# A nanobody on a bacterial receiver domain: swaps in CDR1 and CDR3

The target is a response regulator receiver domain from Bacteria. Domains of this family typically act as phosphorylation-controlled switches in two-component signalling.

Target sequence: MSLYRTILLVDDDKEDQEIFRDAIEEVDTSVHCLCANNGEEALVLLSNDITAQPDLLFIDLNMPRLNGKQVLQEIKKQPHLDGIPVIMYSTFFGEADIAEITAAGAVHHMIKPTKFADLCESLERILATRW

The binder is a nanobody, numbered sequentially along the chain rather than by an antibody scheme.

Starting binder sequence: QVQLQESGGGLVQAGGSLRLSCAASGRLFSKHSMGWFRQAPGKEREFVTAIDSTGSTTNYADSVKGRFTISRDNAKNTAYLQMNSLKPEDTAVYYCAGIYRGFSEDEEDFDYWGQGTQVTVSS

Computed backbone of the complex, before any changes:
């Protein structure tokens, strides 16, 4: 059973967005999944009073313009967003990346699985975890 | 999680027919290609047939072409294997398998597997 109602994925890869959205649907249809193509879109969406406020964020580390670390930092500067848990989500993390995102306030980091079944299994565990 | 369950196996005389079903759980069956593999006693598991997510593309192992037909019903979350003109060498455990958004004959590419159903063809 998911502890979250609305998830935002910030990722510039449309294919990865579709796969992620499909995995959320497979795991729990009651979870609403939003996607933003970059950090600017994510920040606009998070500022929009009409949009259901996300209660869990997944942010791709490597994105153009505002990379994932910058987006995480910007979100954590804002008092009304600071409480939303952020999971960093990337094909690769270096040791420096992990140290920096942890210091910036990410609650978890996750390697993008290569198999869909593995992604579903991981999301099932994450959605059942209080972060 | 997608779970696959085969049914329809059994004992049949050579020359006979059987229809296997593969029921899938989950909400994304229509985004999966489906395949059938089989394993005879003492042999490695081998590819039998596959069908893409829309049903428009199929592939068959040479040993079953013209005798076996794969199909799917996305509304019922089910794939089917119609086996006609069965031979004793078709005796095996038949496995249903699925790939999210792929299409392949290689068993290592399949994400999901059923438990298998026994088909025995007597002479």
């Amino acid at each position: 059973m998911s502890l979250y109602r609305t998830i935002l994925l910030v990722d510039d890869d449309k294919e990865d967005q579709e796969i992620f959205r499909d995995a959320i649907e497979e795991v729990d249809t009651s979870v609403h999944c939003l996607c933003a193509n970059n950090g600017e879109e994510a920040l606009v969406l998070l500022s929009n009073d009409i949009t259901a406020q996300p209660d869990l964020l997944f942010i791709d580390l490597n994105m153009p313009r505002l990379n994932g670390k910058q987006v995480l930092q910007e979100i954590k500067k804002q008092p009304h967003l600071d409480g939303i848990p952020v999971i960093m989500y990337s094909t690769f993390f270096g040791e420096a990346d992990i140290a920096e995102i942890t210091a910036a306030g990410a609650v978890h980091h996750m390697i993008k699985p290569t198999k869909f079944a593995d992604l579903c299994e991981s999301l099932e565990r994450i959605l059942a975890t209080r972060w | 999680q997608v779970q696959l369950q085969e049914s329809g196996g059994g004992l049949v005389q050579a020359g006979g027919s059987l229809r296997l079903s593969c029921a899938a759980s989950g909400r994304l069956f229509s985004k999966h290609s489906m395949g059938w593999f089989r394993q005879a006693p003492g042999k490695e598991r081998e590819f039998v047939t596959a069908i893409d997510s829309t049903g428009s593309t199929t592939n068959y192992a040479d040993s079953v072409k013209g005798r076996f037909t794969i199909s799917r019903d996305n509304a019922k979350n089910t794939a089917y294997l119609q086996m006609n003109s069965l031979k004793p060498e078709d005796t095996a455990v038949y496995y249903c398998a699925g790939i999210y958004r792929g299409f392949s004959e290689d068993e290592e590419d399949f994400d999901y597997w059923g438990q298998g159903t026994q088909v025995t063809v007597s002479s």

The site on the target is mostly helical. One part is strongly acidic, with Glu15, Glu18, Asp22, Glu25 and Glu26. Beside it lies a greasier patch of Ile19, Phe116, Ala117 and Cys120, with Thr29 and Lys115 in loops. The starting nanobody meets this surface with CDR1, CDR3 and framework residue Val2. Both the structures and the binding effects here come from computation, not from the bench, so every effect is a prediction.

Each variant is built on the best design so far and compared with it.

## R27S/R101Y

Both swaps remove an arginine from the starting design. In CDR1, Arg27 packs against target Thr29 and its backbone hydrogen-bonds to Glu26. In CDR3, Arg101 forms a salt bridge with target Glu15. Serine and tyrosine take their places.

The predicted effect is strongly negative, and the starting design stays the best so far. The model finds no reliable placement for this variant, so there are no new contacts to read. Losing two positive charges opposite an acidic surface is a likely reason, though the two swaps can't be separated.

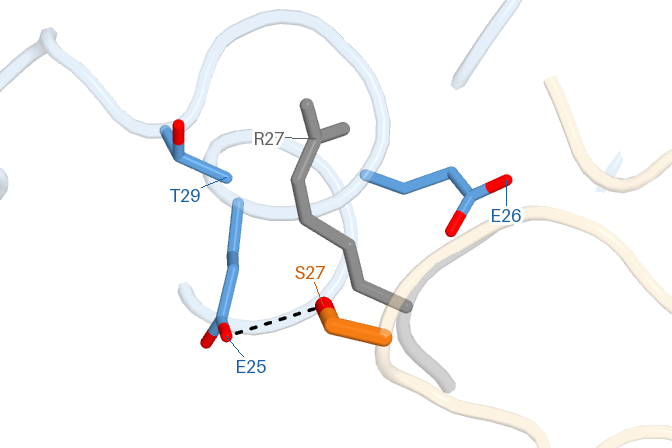
Close-up of R27S near target residues Glu25, Glu26 and Thr29, with the old side chain in gray, the new one in orange and the target's residues in blue. Only one of the repeated predictions is pictured each time, with dashes for its possible hydrogen bonds; a bond that most other predictions lack is treated as absent in the text.

## H32Y/I99L

His32, in CDR1, only grazes target Phe116. Ile99, in CDR3, has no lasting contact with the target. The swaps put tyrosine at 32 and leucine at 99.

Here the predicted effect is positive, and both swaps are carried forward. Tyr32 now packs against Phe116, while Leu99 still has no steady contact. Val2 and Leu28 gain packing on Glu26, Phe110 gains a backbone hydrogen bond to Lys115, and Arg27 loses its backbone hydrogen bond to Glu26. The larger aromatic ring at 32 probably helps by covering greasy Phe116, but the share owed to I99L is unknown.

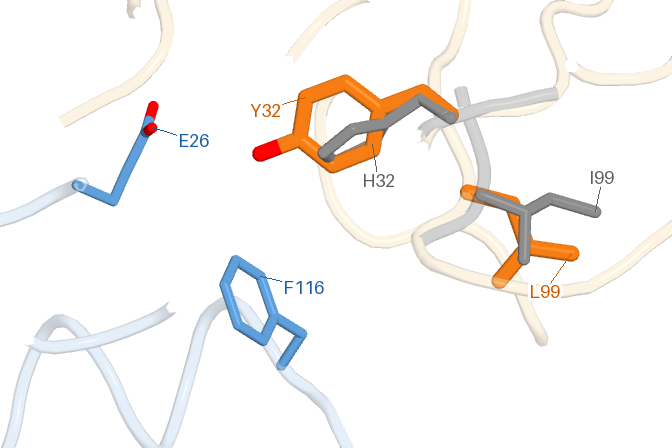
Close-up of H32Y and I99L, with target residues Glu26 and Phe116.

## Y100A/F110I

Tyr100, in CDR3, packs on target Ile19, Asp22 and Phe116 and hydrogen-bonds to Asp22. Phe110, also in CDR3, reaches Lys115 through its backbone. Alanine and isoleucine replace them.

This variant has a strongly negative predicted effect, so the best design so far is unchanged. Ala100 keeps only Phe116, whereas Ile110 keeps the backbone hydrogen bond. Arg27 gains hydrogen bonds to Glu26, and Leu28 trades Phe116 for Glu25. The likeliest loss is the large tyrosine side chain, which alanine can't replace.

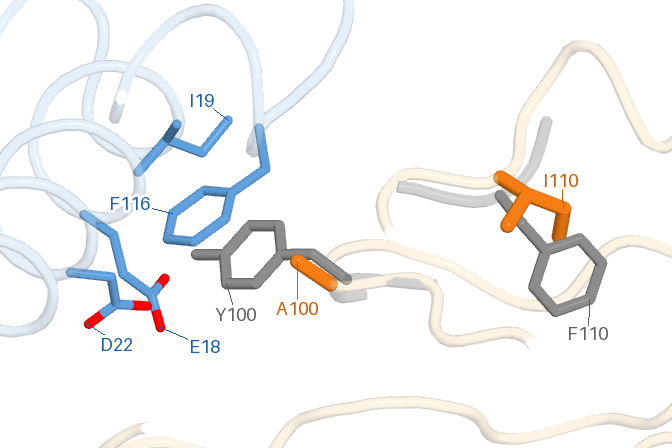
Close-up of Y100A and F110I, with target residues Glu18, Ile19, Asp22 and Phe116.

## R27P/Y100N

Arg27 now packs on target Thr29, and Tyr100 makes the contacts with Ile19, Asp22 and Phe116 described above. Proline replaces the first and asparagine the second.

Again the predicted effect is negative, and strongly so; neither swap is kept. Pro27 actually touches more of the target, packing on Glu25, Glu26 and Thr29. Asn100 is left with Phe116 alone. Arg101 gains a salt bridge with Asp22, but Glu108 loses its backbone hydrogen bond to Lys115. Asparagine is smaller than tyrosine and not aromatic, which may explain the lost packing.

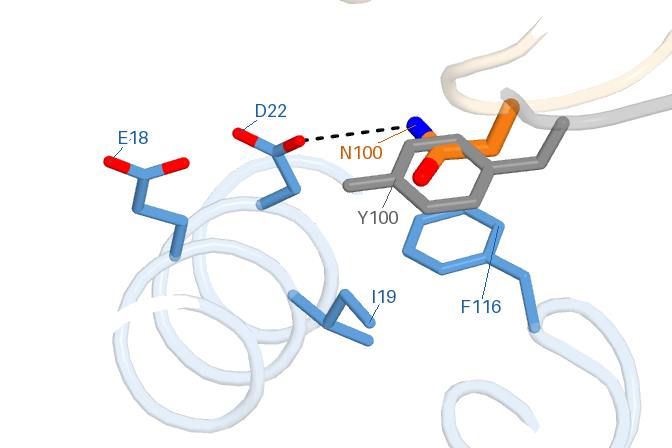
Close-up of Y100N, with target residues Glu18, Ile19, Asp22 and Phe116.

## K31E/E108D

Lys31, in CDR1, packs on target Asp22 and forms a salt bridge with it. Glu108, in CDR3, hydrogen-bonds to Lys115 through its backbone. The variant has glutamate at 31 and aspartate at 108.

The predicted effect is plainly negative, and the best design so far stands. Glu31 sets a negative charge close to negative Asp22, which probably costs binding in the model. Asp108 hardly reaches Lys115. New backbone hydrogen bonds from Gln1 and Val2 to Glu26, and a salt bridge from Arg101 to Asp22, don't make up the difference.

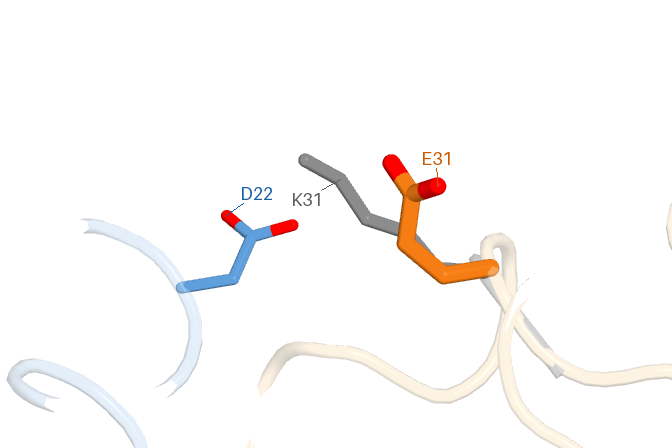
Close-up of K31E beside target residue Asp22.

## R27F/Y32V

Arg27 packs on target Thr29 and Tyr32 on Phe116. Phenylalanine and valine, both uncharged and greasy, take over these two CDR1 positions.

Strongly negative is the predicted effect, and both swaps are dropped. Phe27 makes only slight contact with Glu26, and Val32 has no steady contact at all, although Tyr112 gains packing on Phe116. Valine is probably too small to stand in for tyrosine's ring, but the result belongs to the pair.

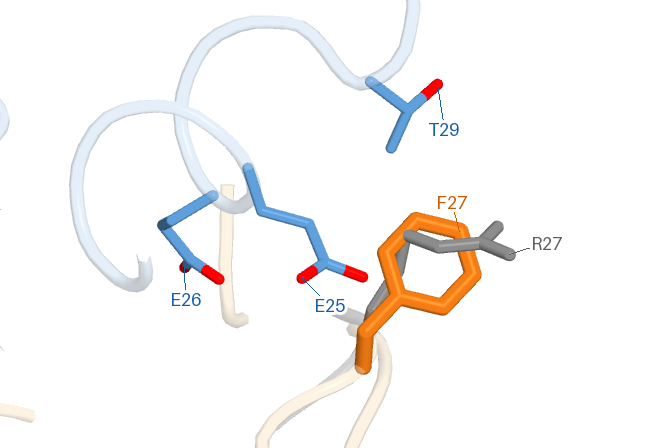
Close-up of R27F, with target residues Glu25, Glu26 and Thr29.

## Y100N/Y112M

Two CDR3 tyrosines change together. Tyr100 packs on target Ile19, Asp22 and Phe116 and hydrogen-bonds to Asp22, while Tyr112 packs on Ala117. They become asparagine and methionine.

The predicted effect is strongly negative, leaving the best design so far in place. No trustworthy arrangement emerges from the model, so the new contacts are unknown. The loss of two aromatic side chains may be to blame, without showing which matters more.

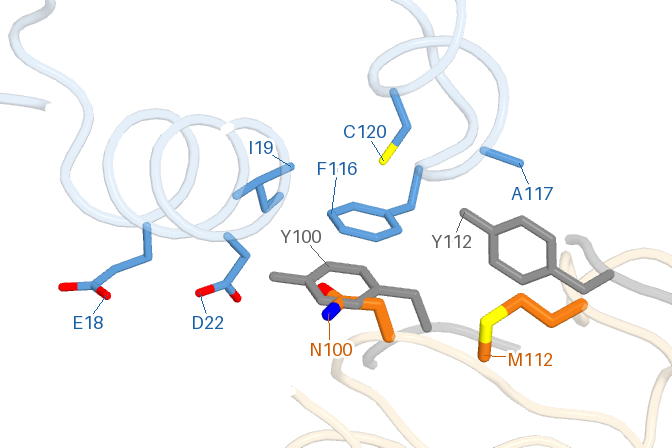
Close-up of Y100N and Y112M, with target residues Glu18, Ile19, Asp22, Phe116, Ala117 and Cys120.

## L28T/Y100H

Leu28, in CDR1, packs on target Asp22, Glu26 and Phe116. Tyr100 has its usual contacts with Ile19, Asp22 and Phe116. Threonine and histidine come in.

For this pair the predicted effect is negative by a large margin, and neither swap is retained. Yet His100 keeps every listed contact of Tyr100, including the hydrogen bond to Asp22. Thr28 keeps Glu26, now with hydrogen bonds, but loses Asp22 and Phe116. Lys31 also stops packing on Asp22. The smaller, more polar threonine may cover Phe116 less well, but the contacts don't fully explain so large a drop.

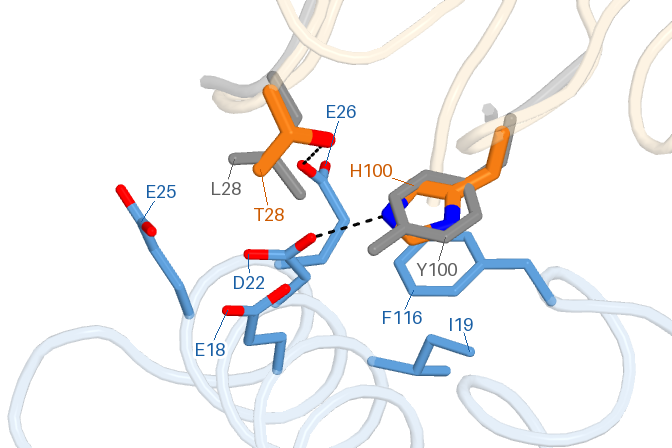
Close-up of L28T and Y100H, with target residues Glu18, Ile19, Asp22, Glu25, Glu26 and Phe116.

## L28I/Y100S

The same two positions change, this time to isoleucine and serine. Leu28 starts from packing on target Asp22, Glu26 and Phe116, and Tyr100 from Ile19, Asp22 and Phe116.

Once more the predicted effect is strongly negative, and the best design so far is unaltered. Ile28 keeps all of leucine's contacts and adds Glu25, plus a backbone hydrogen bond to Glu26. Ser100 keeps only Phe116. Since position 28 stays well packed, the small serine is the more likely weakness, though the pairing leaves this unproven.

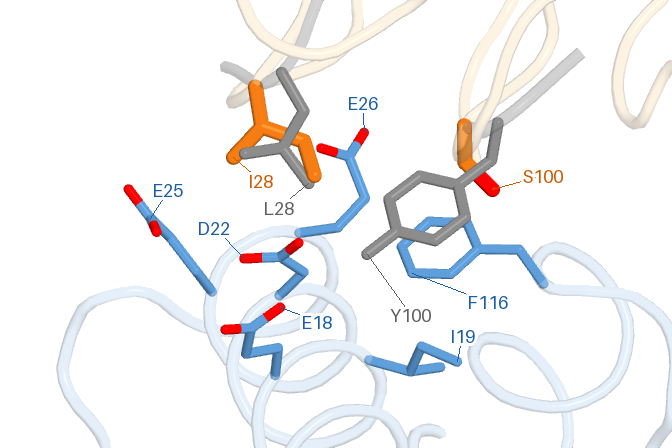
Close-up of L28I and Y100S, with target residues Glu18, Ile19, Asp22, Glu25, Glu26 and Phe116.

## Y32G/Y100I

Tyr32 packs on target Phe116, and Tyr100 on Ile19, Asp22 and Phe116. Glycine removes the first side chain entirely; isoleucine makes the second purely greasy.

The model gives a negative predicted effect, plain in size, and the swaps are not carried on. The nanobody also settles in a different pose. There Ile100 packs on Ile19, Thr114, Lys115 and Phe116 but no longer meets Asp22, and Gly32 has no steady contact. Losing both aromatic rings may destabilize the original arrangement.

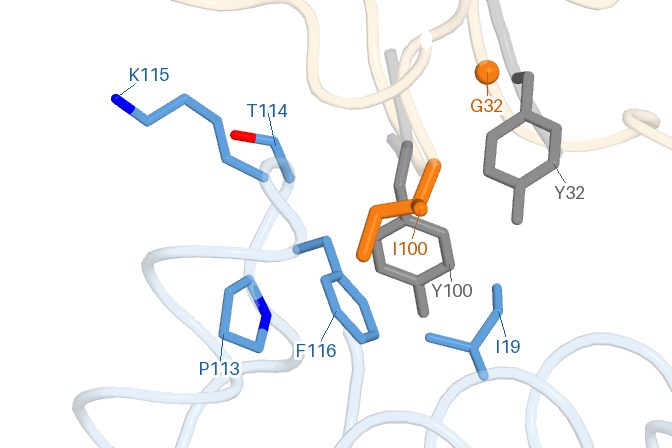
Close-up of Y32G and Y100I, with the old binder laid onto the new pose and target residues Ile19, Pro113, Thr114, Lys115 and Phe116.

## K31N/Y100R

Lys31 packs on and forms a salt bridge with target Asp22, the same residue that Tyr100 hydrogen-bonds to. Asparagine replaces the lysine, and arginine replaces the tyrosine.

The predicted effect is strongly negative, so the best design so far remains. The model offers no dependable pose. Arginine brings a positive charge to position 100 but no aromatic ring, which may suit Ile19 and Phe116 poorly; the missing contacts leave this open.

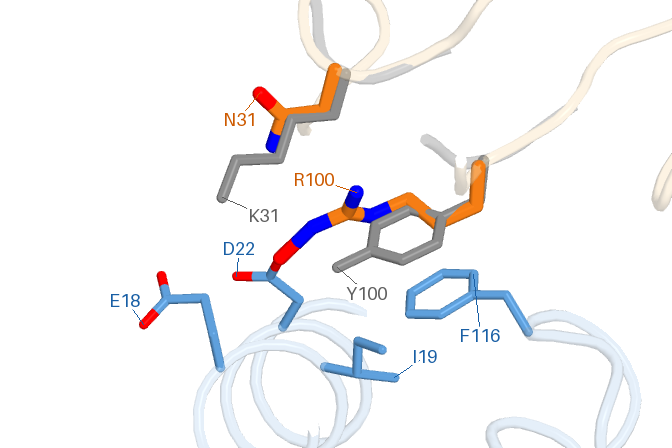
Close-up of K31N and Y100R, with target residues Glu18, Ile19, Asp22 and Phe116.

## E108D/Y112D

Glu108 hydrogen-bonds to target Lys115 through its backbone, and Tyr112 packs on Ala117. Both CDR3 residues become aspartate.

A large negative predicted effect follows, and neither swap is kept. Asp108 preserves the backbone hydrogen bond this time, but Asp112 has no steady contact. Gln1 and Val2 gain backbone hydrogen bonds to Glu26, while Val2 loses its packing there. A small charged side chain is probably a poor replacement for tyrosine against greasy Ala117.

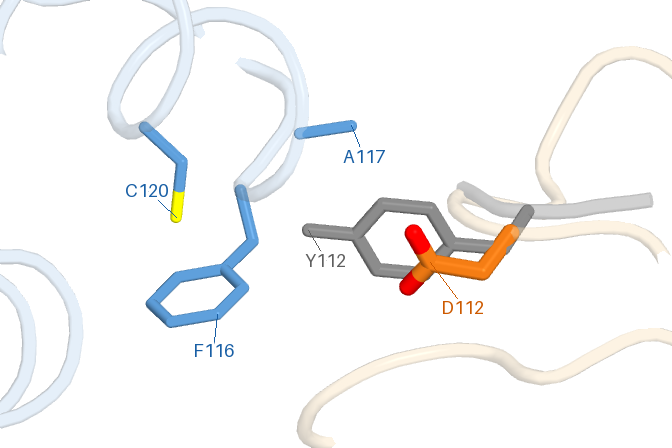
Close-up of Y112D, with target residues Phe116, Ala117 and Cys120.

## R101K/E107P

In the best design so far, Arg101 forms a salt bridge with target Glu18. Glu107, nearby in CDR3, has no steady contact. Lysine and proline replace them.

The predicted effect is positive, and both swaps join H32Y and I99L in the best design so far. Lys101 keeps the salt bridge with Glu18, Pro107 still touches nothing steadily, and Arg27 regains its backbone hydrogen bond to Glu26. Lysine preserves the positive charge, which fits the acidic surface, but the contacts don't show where the gain comes from.

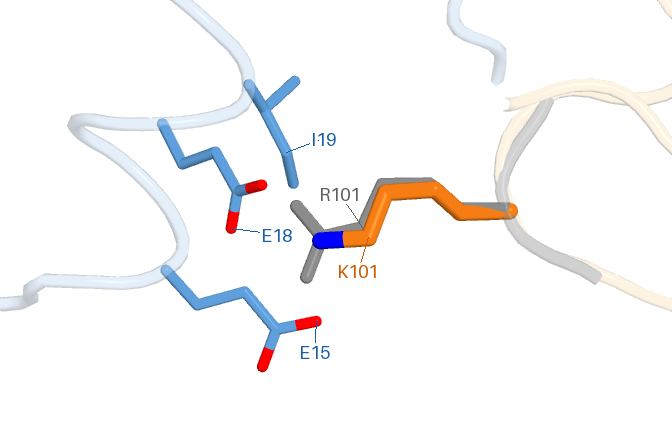
Close-up of R101K, with target residues Glu15, Glu18 and Ile19.

## L28K/E108Y

Leu28 packs on target Asp22, Glu26 and Phe116, and Glu108 holds its backbone hydrogen bond to Lys115. Lysine and tyrosine are swapped in.

The predicted effect is negative, again plainly, and the best design so far holds. Lys28 forms salt bridges with Asp22 and Glu25 but gives up Phe116. Tyr108 makes only passing contact with Lys115. The new charge pairs probably don't repay the lost greasy packing, though E108Y may contribute too.

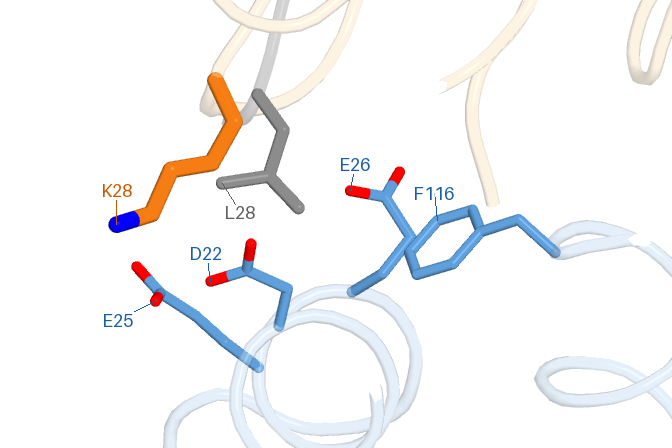
Close-up of L28K, with target residues Asp22, Glu25, Glu26 and Phe116.

## Y100F/Y112L

Tyr100 packs on target Ile19, Asp22 and Phe116 and hydrogen-bonds to Asp22; Tyr112 packs on Ala117. Phenylalanine keeps the ring at 100 but loses the hydroxyl, and leucine keeps only greasy bulk at 112.

The predicted effect is strongly negative, and both tyrosines stay. Without a reliable modelled pose, the contacts can't say why. Loss of tyrosine's polar group at 100 is one possibility, and loss of the ring at 112 is another.

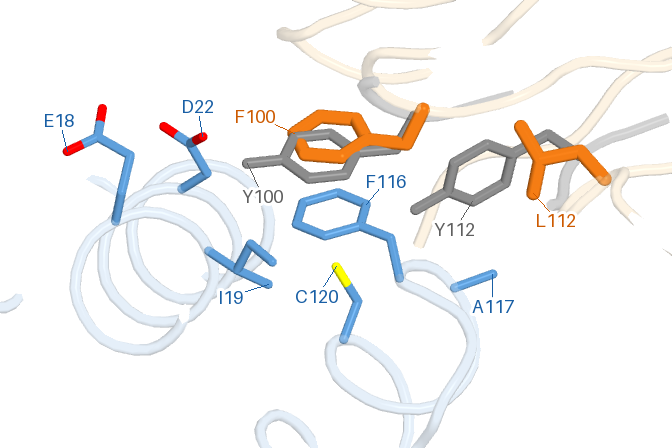
Close-up of Y100F and Y112L, with target residues Glu18, Ile19, Asp22, Phe116, Ala117 and Cys120.

## G26R/Y100T

Gly26, in CDR1, lightly touches target Glu26, and Tyr100 makes its contacts with Ile19, Asp22 and Phe116. Arginine and threonine replace them.

The predicted effect is strongly negative, and neither swap is adopted. The model again fails to place the binder dependably. Threonine is much smaller than tyrosine and lacks its ring, a plausible cause, but G26R can't be ruled out.

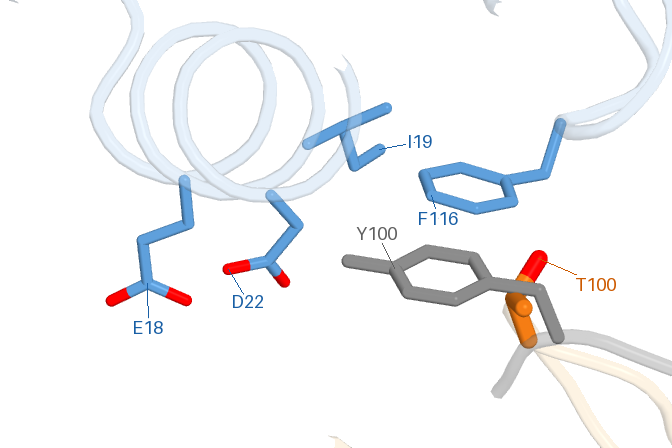
Close-up of Y100T, with target residues Glu18, Ile19, Asp22 and Phe116.

## The final design

The overall best design carries H32Y, I99L, R101K and E107P. Against the starting design, its predicted effect is strongly positive.

Final binder sequence: QVQLQESGGGLVQAGGSLRLSCAASGRLFSKYSMGWFRQAPGKEREFVTAIDSTGSTTNYADSVKGRFTISRDNAKNTAYLQMNSLKPEDTAVYYCAGLYKGFSEDPEDFDYWGQGTQVTVSS

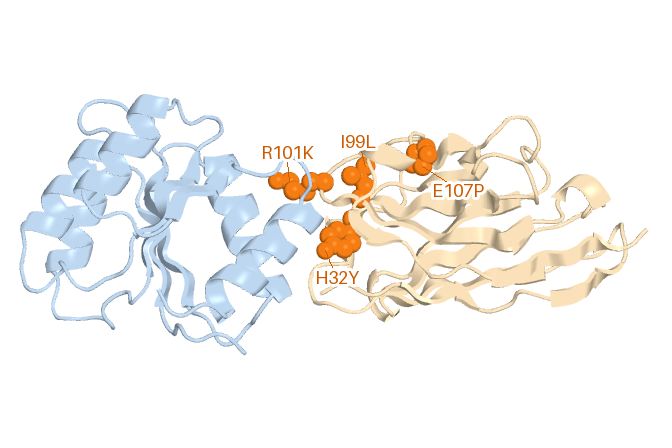
The whole final complex, with the target in pale blue, the binder in pale orange and the side chains that differ from the start as orange spheres.

## What this target wants from a binder

The predictions favor a binder that pairs positive charge with the acidic helix and aromatic or greasy side chains with the patch around Phe116.

Tyrosine at 100 is the most consistent preference. It combines packing on Ile19, Asp22 and Phe116 with a hydrogen bond to Asp22, and every replacement has a negative predicted effect. Each came with a second swap, however, and histidine kept the listed contacts, so contacts alone don't settle the matter. Tyrosine at 112, against Ala117, is likewise favored over methionine, aspartate and leucine, always in paired variants.

In CDR1, the predictions favor tyrosine at 32 for Phe116 and a greasy residue at 28. Leucine is the safe choice there, as isoleucine packs well but was seen only beside Y100S. Lysine at 31 suits Asp22, and glutamate there is best avoided. Arginine at 27 is worth keeping, though no variant isolates it.

Position 101 favors a positive charge, and lysine serves in the final design. Glu108 is best left alone: its contact runs through the backbone, yet the variants that change it all fare worse, always with a partner swap. The benefits of Leu99 and Pro107 remain unexplained, since neither holds a steady contact with the target.